# Recognition of a DUF2815 family protein by a minibinder

The surface this binder covers, on a DUF2815 family protein from Pseudomonadota, is made largely of loops flanked by helices. It offers exposed backbone for hydrogen bonds, nonpolar side chains for packing, and several lysines.

Target sequence: MKKVIATSFADPKDVERYNKVLAETGSEKAALQAGDNGVGAWGDITATEEEAICALPPEVIKEKWGSLKQAKRKPVAVKYVDVVVTGVLGDIMPSVKNIKNGAGIDLNPGFAIRLGLKPPFKTDVEWEWGDGG

Starting binder, 83 residues: DDDEDEESSYMSFSMFRVLIKPFSDDIKEIFGGVESEEELYEKAQELLSTPEMQKMLDSMSEKERFYFILRLYIYLEINYLSQ

Structure prediction before any mutation:
């Protein structure tokens, strides 16, 4: 498993701010500046507790799968302390060299609730590609 | 975490999709037959050099422009590069 810093994404508070600003302004651009609509790079719904979804940097994805297109919904196992949860790849982070906060994986509410993490968080995890890959 | 680094959340793929929407017909025409990464990158540079795109890029901050371009390449690779 790889040791990285995990951060949260598609947090319920960010989705709430998105919906509030969209209702107040009618502007999707303004709503997305305020929050998050919970839709990933391939169109997966990330703002959900029902499915564990993560994001990884594009070079990490390409190293394993050769292309970004081939990697949609590939299984990813994440370990936090003594808990291991397997979810799927559903979004794409910026390139590792462009990440200022040192994050190596982003975890949605589905991962967070199953790992016992409360968004927002910045914490050490271990991860690996799942066997079904 | 570093709350001041909101630029990565500002340029989500959802935000990118909003910004690129005016160019969607041009993108389908330009990229609808691309067969290699080299061809994709060449055509992406041509798109980025157009007056209409340059006008939009000029309205962005330097950081917004940087993330927009990164998202563009990823979007094109996902949707227009052959499997």
């Amino acid at each position: 498993m790889k040791k990285v810093i995990a951060t949260s994404f598609a947090d319920p508070k960010d989705v709430e701010r998105y919906n509030k600003v969209l209702a107040e302004t009618g502007s999707e651009k303004a709503a997305l500046q305020a929050g998050d609509n919970g839709v990933g790079a391939w169109g997966d719904i990330t703002a959900t507790e029902e499915e564990a979804i993560c994001a990884l940097p594009p070079e990490v994805i390409k190293e394993k799968w050769g292309s970004l297109k081939q990697a949609k919904r590939k299984p990813v196992a994440v370990k936090y302390v003594d808990v291991v949860v397997t979810g799927v790849l559903g979004d794409i982070m910026p390139s590792v060299k462009n990440i200022k906060n040192g994050a190596g994986i982003d975890l949605n509410p589905g991962f967070a609730i199953r790992l016992g993490l409360k968004p927002p968080f910045k914490t050490d995890v271990e991860w690996e590609w799942g066997d079904g890959g | 975490d570093d709350d001041e680094d909101e630029e990565s959340s500002y340029m989500s793929f959802s935000m990118f999709r909003v910004l690129i929407k005016p160019f969607s017909d041009d993108i389908k025409e330009i990229f609808g037959g691309v067969e290699s990464e080299e061809e994709l990158y060449e055509k992406a540079q041509e798109l980025l050099s157009t007056p209409e795109m340059q006008k939009m890029l000029d309205s962005m901050s330097e950081k917004e422009r940087f993330y927009f371009i990164l998202r563009l390449y990823i979007y094109l690779e996902i949707n227009y590069l052959s499997q």

All structures and outcomes here come from computed predictions, not from measurements. Each trial makes one or more swaps in the parent, meaning the best design so far. At the outset, the binder's first helix lies against target L32, N37 and A41, while its fourth runs past target K62, L68, I92 and P94.

## The first helix and the margins of the site

Trial 1 combines D1Y and S14M. Following these swaps, the binder is predicted to hold the target far less tightly. In the parent, binder S14 rests against target L32 and hydrogen bonds to target N37 and the backbone of V39, whereas D1, at the binder's tip, has no lasting partner. The variant cannot be placed reliably. Methionine is longer than serine and lacks its hydroxyl, a plausible cause, though neither swap is tested alone. The parent stays.

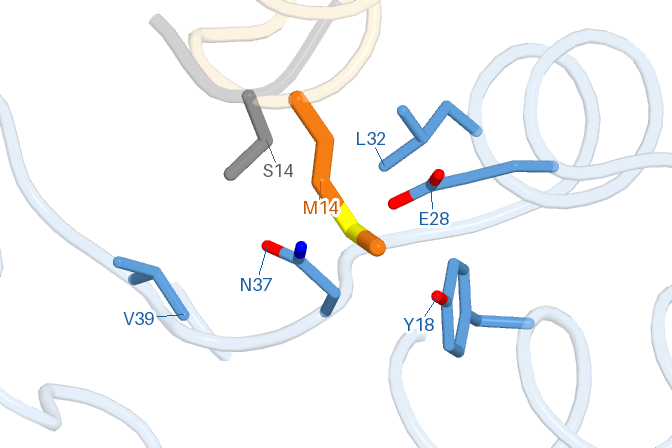
S14M, with the variant laid onto the parent's pose, showing the old side chain in gray, the new one in orange, and target residues including L32, N37 and V39 in blue. The close-ups each come from a single predicted structure, whose polar contacts are dashed; the text goes by what most predictions agree on, which may be fewer bonds.

Trial 2 brings E7F, R17E and Q83F. Think of this set as a predicted downgrade to binding. Both of the binder's terminal loops gain contacts: F7 meets target M93, and F83, whose predecessor only grazes target Q70, lies against target S67 and bonds to it through its own backbone. In the first helix, however, R17 donates a hydrogen bond to the backbone of target G40, which glutamate cannot do. That loss may outweigh the peripheral gains, and the swaps are dropped.

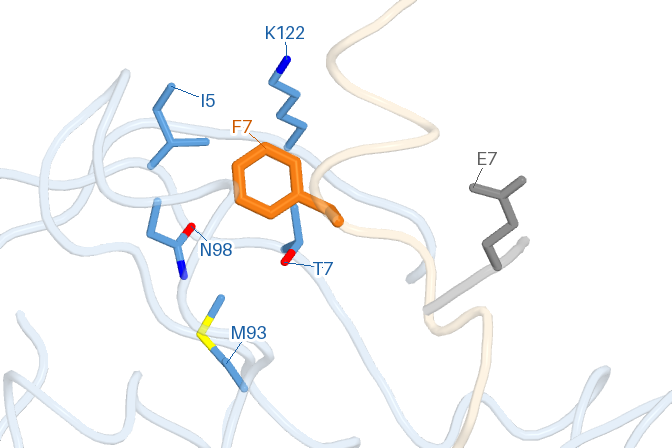
E7F, with the old binder laid onto the new pose, near target M93, N98 and K122.

Trial 3 makes Y41R in the second helix. Benchmarked against the parent, the variant ranks about equally for predicted binding. Binder Y41 only brushes target K62, and arginine finds no stable partner, so little seems to be at stake. The parent is retained.

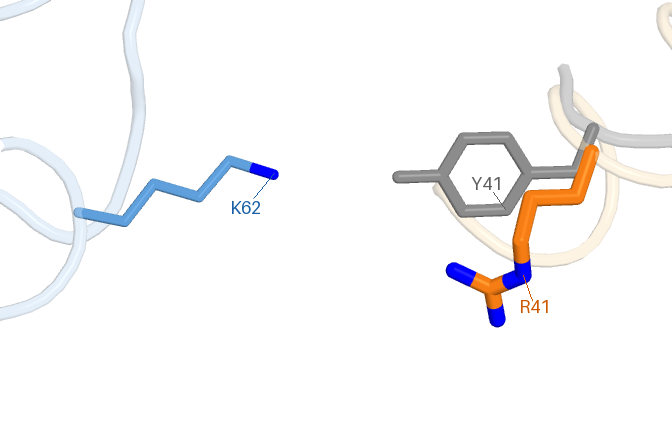
Y41R beside target K62.

Trial 4 pairs Y10N with V18Y. With these swaps made, binding is expected to improve. Binder V18, in the first helix, scarcely reaches target E28 and L32, but tyrosine lies across E28, K29 and L32 on the target helix. A broad ring can cover both a leucine and the hydrocarbon stems of charged residues. Binder loop position 10 makes no persistent contact before or after, so V18Y is the likelier contributor, although it is not isolated. Both swaps enter the new parent.

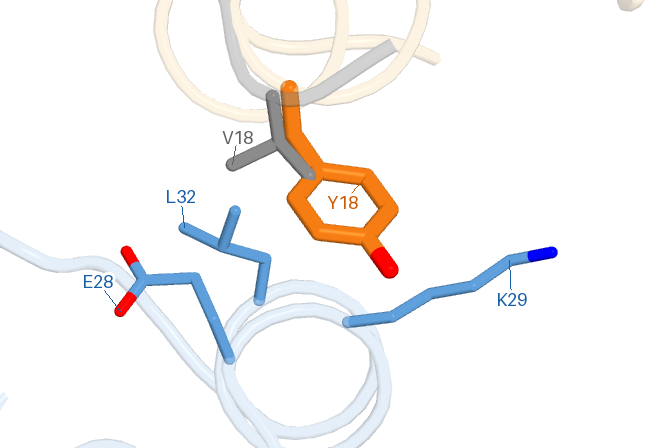
V18Y with target E28, K29 and L32.

## The central contacts of the first and fourth helices

Trial 5 introduces S14F, R17Y and R71M. Within the binder, these changes sharply decrease modelled affinity. The parent's S14 hydrogen bonds to target N37, while its R17 and R71 bond to the backbone of target G40 and I92, respectively. No dependable bound arrangement emerges for the variant. Large, less polar replacements probably crowd these loops or leave their polar groups unsatisfied, but the blame cannot be divided. None is kept.

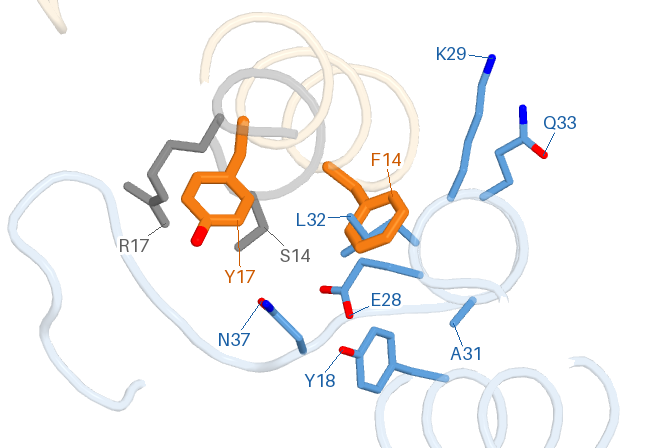
R17Y and S14F, with the variant laid onto the parent's pose, near target L32, Q33 and N37.

Trial 6 consists of F13D, M15E and E77Q. Following these swaps, the binder is expected to bind much more weakly. In the parent's first helix, F13 covers target A41 and I92, and M15 lies along target K29, L32 and Q33. In its fourth, E77 forms a salt bridge with target K62 and leans on L68. The variant's position is too uncertain to yield contacts. Placing carboxylates against nonpolar surface while neutralizing a salt bridge could reasonably explain the decline. The parent stands.

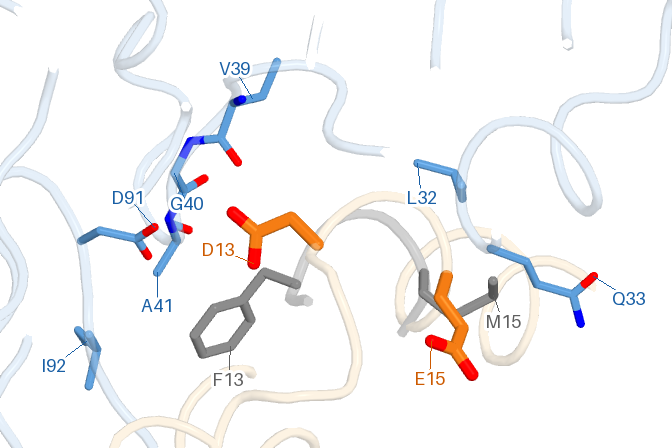
M15E and F13D, with the variant laid onto the parent's pose, among target L32, Q33, A41 and I92.

Trial 7 joins I74L, I78Y and L81E. Think of them as a large downgrade to computed binding. In the parent's fourth helix, I74 meets target L68 and I92, and I78 nestles against target A41, W42 and I92. Binder L81, in the following loop, just skims target K69. The variant has no trustworthy pose. Tyrosine may be too bulky and polar for the patch that I78 occupies, though the other swaps could contribute. All are discarded.

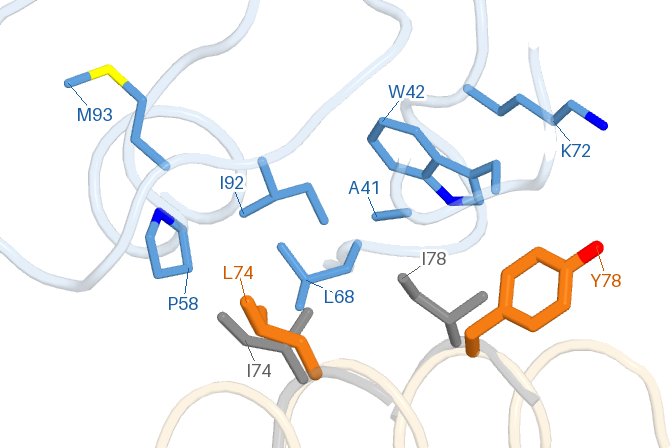
I78Y and I74L, with the variant laid onto the parent's pose, near target A41, W42, L68 and I92.

## Around the target loop from I92 to N101

Trial 8 places E4W in the binder's opening loop. Set against the parent, this variant ranks about the same for predicted binding. Tryptophan reaches target N101, where glutamate has no settled contact, while binder R71 loses its bond to the backbone of target I92. The effects may cancel, or each may be small. The swap is not carried forward.

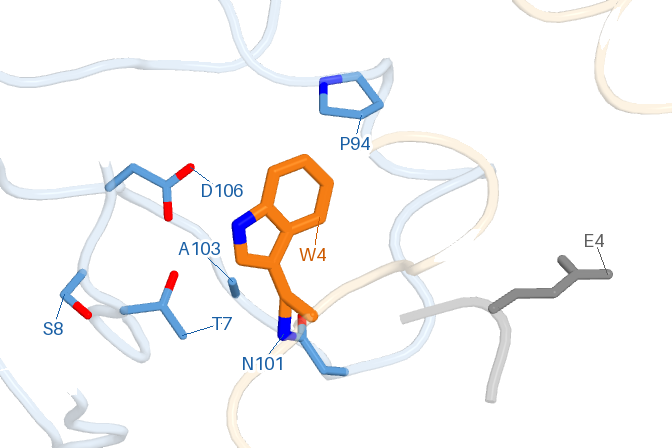
E4W, with the old binder laid onto the new pose, near target P94, N101 and A103.

Trial 9 tests F13Y, Y18F and L70I. If these swaps were adopted, the prediction is that binding would be compromised. Binder position 13 keeps target A41 but loses I92, and position 18 keeps target E28 and K29 but loses L32. Binder position 70 remains disengaged. The whole pose shifts, and binder R17 gives up its bond to the backbone of target G40. Conservative swaps can apparently unseat the first helix, although no single one is shown to be responsible. The parent is unchanged.

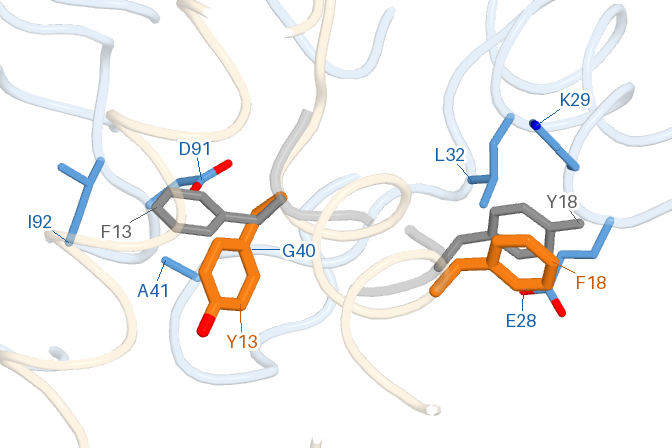
Y18F and F13Y with target E28, K29, L32, A41 and I92.

Trial 10 makes L70D alone, in the fourth helix. This change increases the binder's predicted affinity for the target. Leucine has no consistent partner, whereas aspartate hydrogen bonds to both the side chain and the backbone of target S95. A short carboxylate suits an exposed loop that presents hydroxyl and amide donors, and these bonds seem to outweigh binder M15's lost contact with target K29. D70 joins the parent.

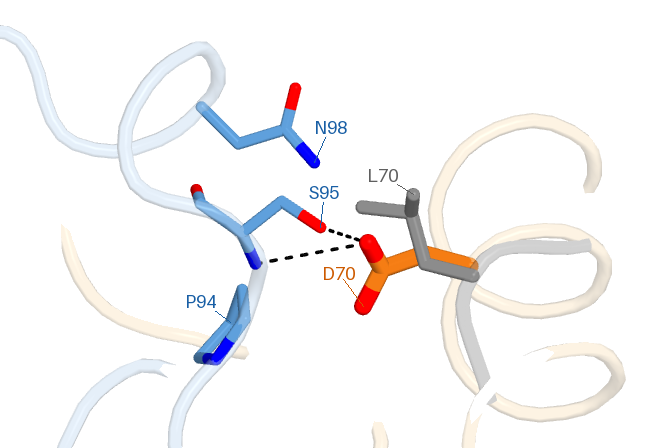
L70D with target P94, S95 and N98.

Trial 11 makes K63R, earlier in the same helix. Following this swap, the binder is predicted to bind about as tightly as the parent. The positive charge is preserved and neither side chain engages the target durably, so binder K63 stays.

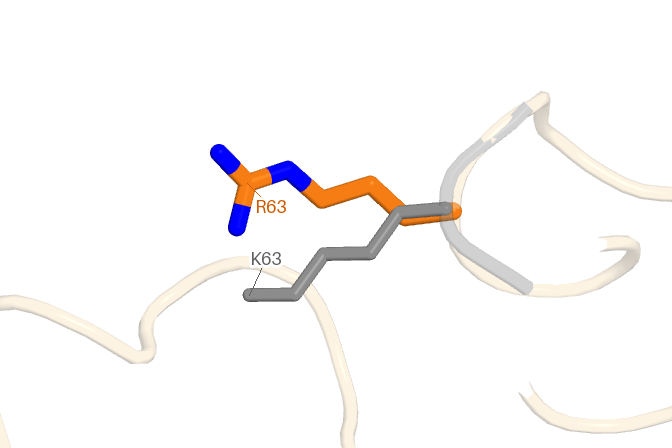
K63R, with no target residue close enough to be drawn.

## Along the flanks of the contact helices

Trial 12 combines E29R, F66I and E77D. Think of the combination as an upgrade to modelled binding. Binder position 29, in the first helix, stays out of contact. In the fourth, F66 has no firm contact in this parent, and I66 only grazes target N98. Binder D77 preserves glutamate's salt bridge to target K62 and its contact with L68. Elsewhere, binder D70 settles against target S95, while binder I74 loses target L68. These small adjustments do not clearly explain the gain. All three swaps pass into the parent.

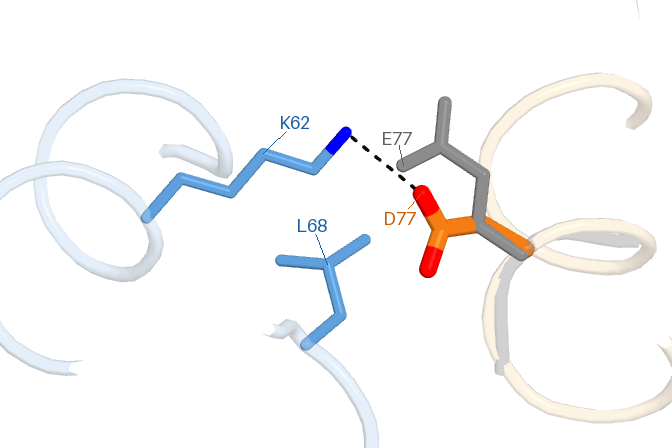
E77D with target K62 and L68.

Trial 13 makes M15L in the first helix. Benchmarked against the parent, the variant comes out roughly level for predicted binding. Leucine covers target L32 and Q33 as methionine does, and binder I78 trades target A41 for L68. Either nonpolar side chain appears adequate here, and the parent keeps M15.

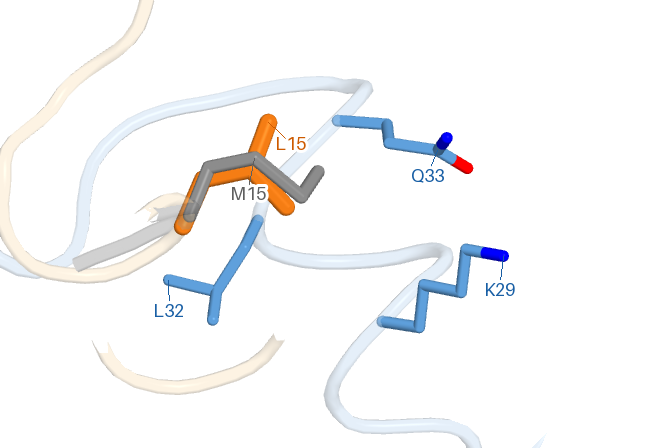
M15L with target K29, L32 and Q33.

Trial 14 applies D70L. If leucine were restored, binding would be expected to suffer greatly. In this parent, D70 fits against target P94 and S95 and hydrogen bonds to target S95, its backbone, and N98. Leucine merely rests against N98. Together with trial 10, this isolates binder position 70 and suggests that polar bonding is what this loop rewards. The more developed network in this parent may explain why the loss exceeds the original gain. D70 remains.

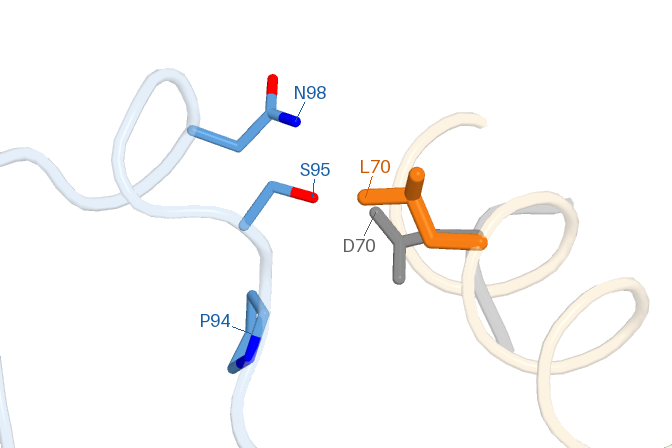
D70L with target P94, S95 and N98.

Trial 15 pairs F13M with E62K. Within the binder, these changes leave computed affinity essentially unaltered. Binder M13 keeps target A41 but loses I92, and position 62, in the fourth helix, is unengaged either way. Binder S14 and R71 gain bonds to the backbone of target V39 and M93, respectively, while binder R17 moves a backbone bond from target V39 to A41. The added bonds may offset the reduced packing. Neither swap is retained.

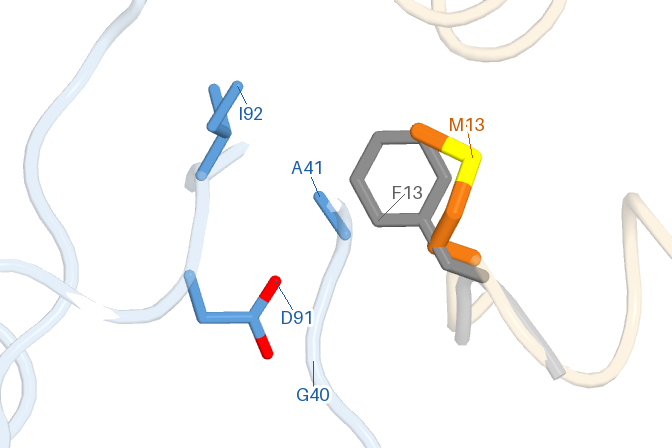
F13M with target G40, A41, D91 and I92.

Trial 16 tries K63R on the current parent. Following the swap, predicted binding is about as tight as before. Again, neither lysine nor arginine holds on to the target, and the parent is kept.

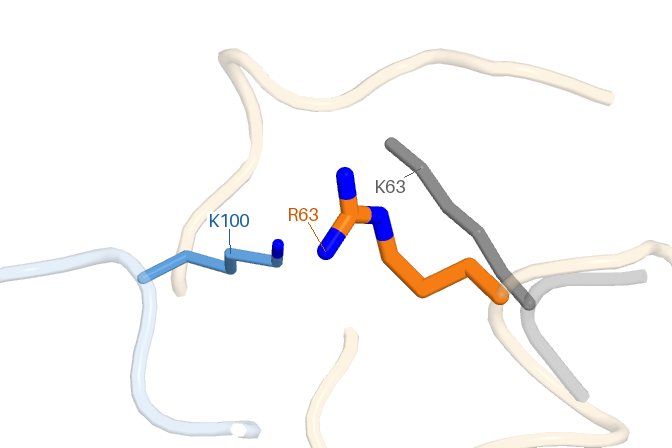
K63R near target K100.

## The interface as a whole

The best design is the product of trial 12, carrying Y10N, V18Y, E29R, F66I, L70D and E77D. It ranks far above the starting binder for predicted binding, and its interface is modelled with confidence.

Final sequence: DDDEDEESSNMSFSMFRYLIKPFSDDIKRIFGGVESEEELYEKAQELLSTPEMQKMLDSMSEKERIYFIDRLYIYLDINYLSQ

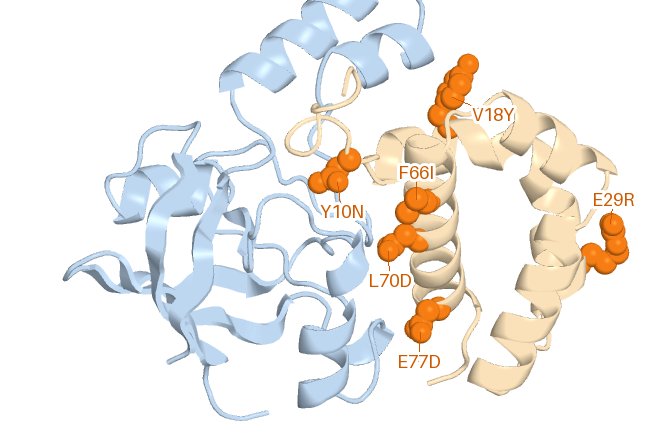
The final complex, with the target in pale blue, the binder in pale orange, and side chains that differ from the start as orange spheres.

The predictions favor a nonpolar center bordered by side chains that bond to the target's loops. The clearest preference is for aspartate over leucine at binder position 70, facing target S95 and N98. At the center, hydrophobic binder residues F13, I74 and I78 together cover target A41, W42, P58 and I92. Beside them, an acidic residue at binder position 77 pairs with target K62, as does binder E37.

Along the binder's first helix, the favored designs keep a small polar S14 for target N37, a hydrogen bond donor in R17 for the target backbone at V39 and G40, and an aromatic Y18 for target E28, K29 and L32. These preferences, like those at the center, are inferred from grouped swaps. Binder position 15 accepts methionine or leucine, and position 13 appears to tolerate methionine.

The predictions offer little reward for the swaps tried at peripheral binder positions 4, 41 and 63. They disfavor removing the binder's D70, and they disfavor combinations that put bulkier side chains at its positions 14 or 78, or acidic ones at 13, 15 or 17.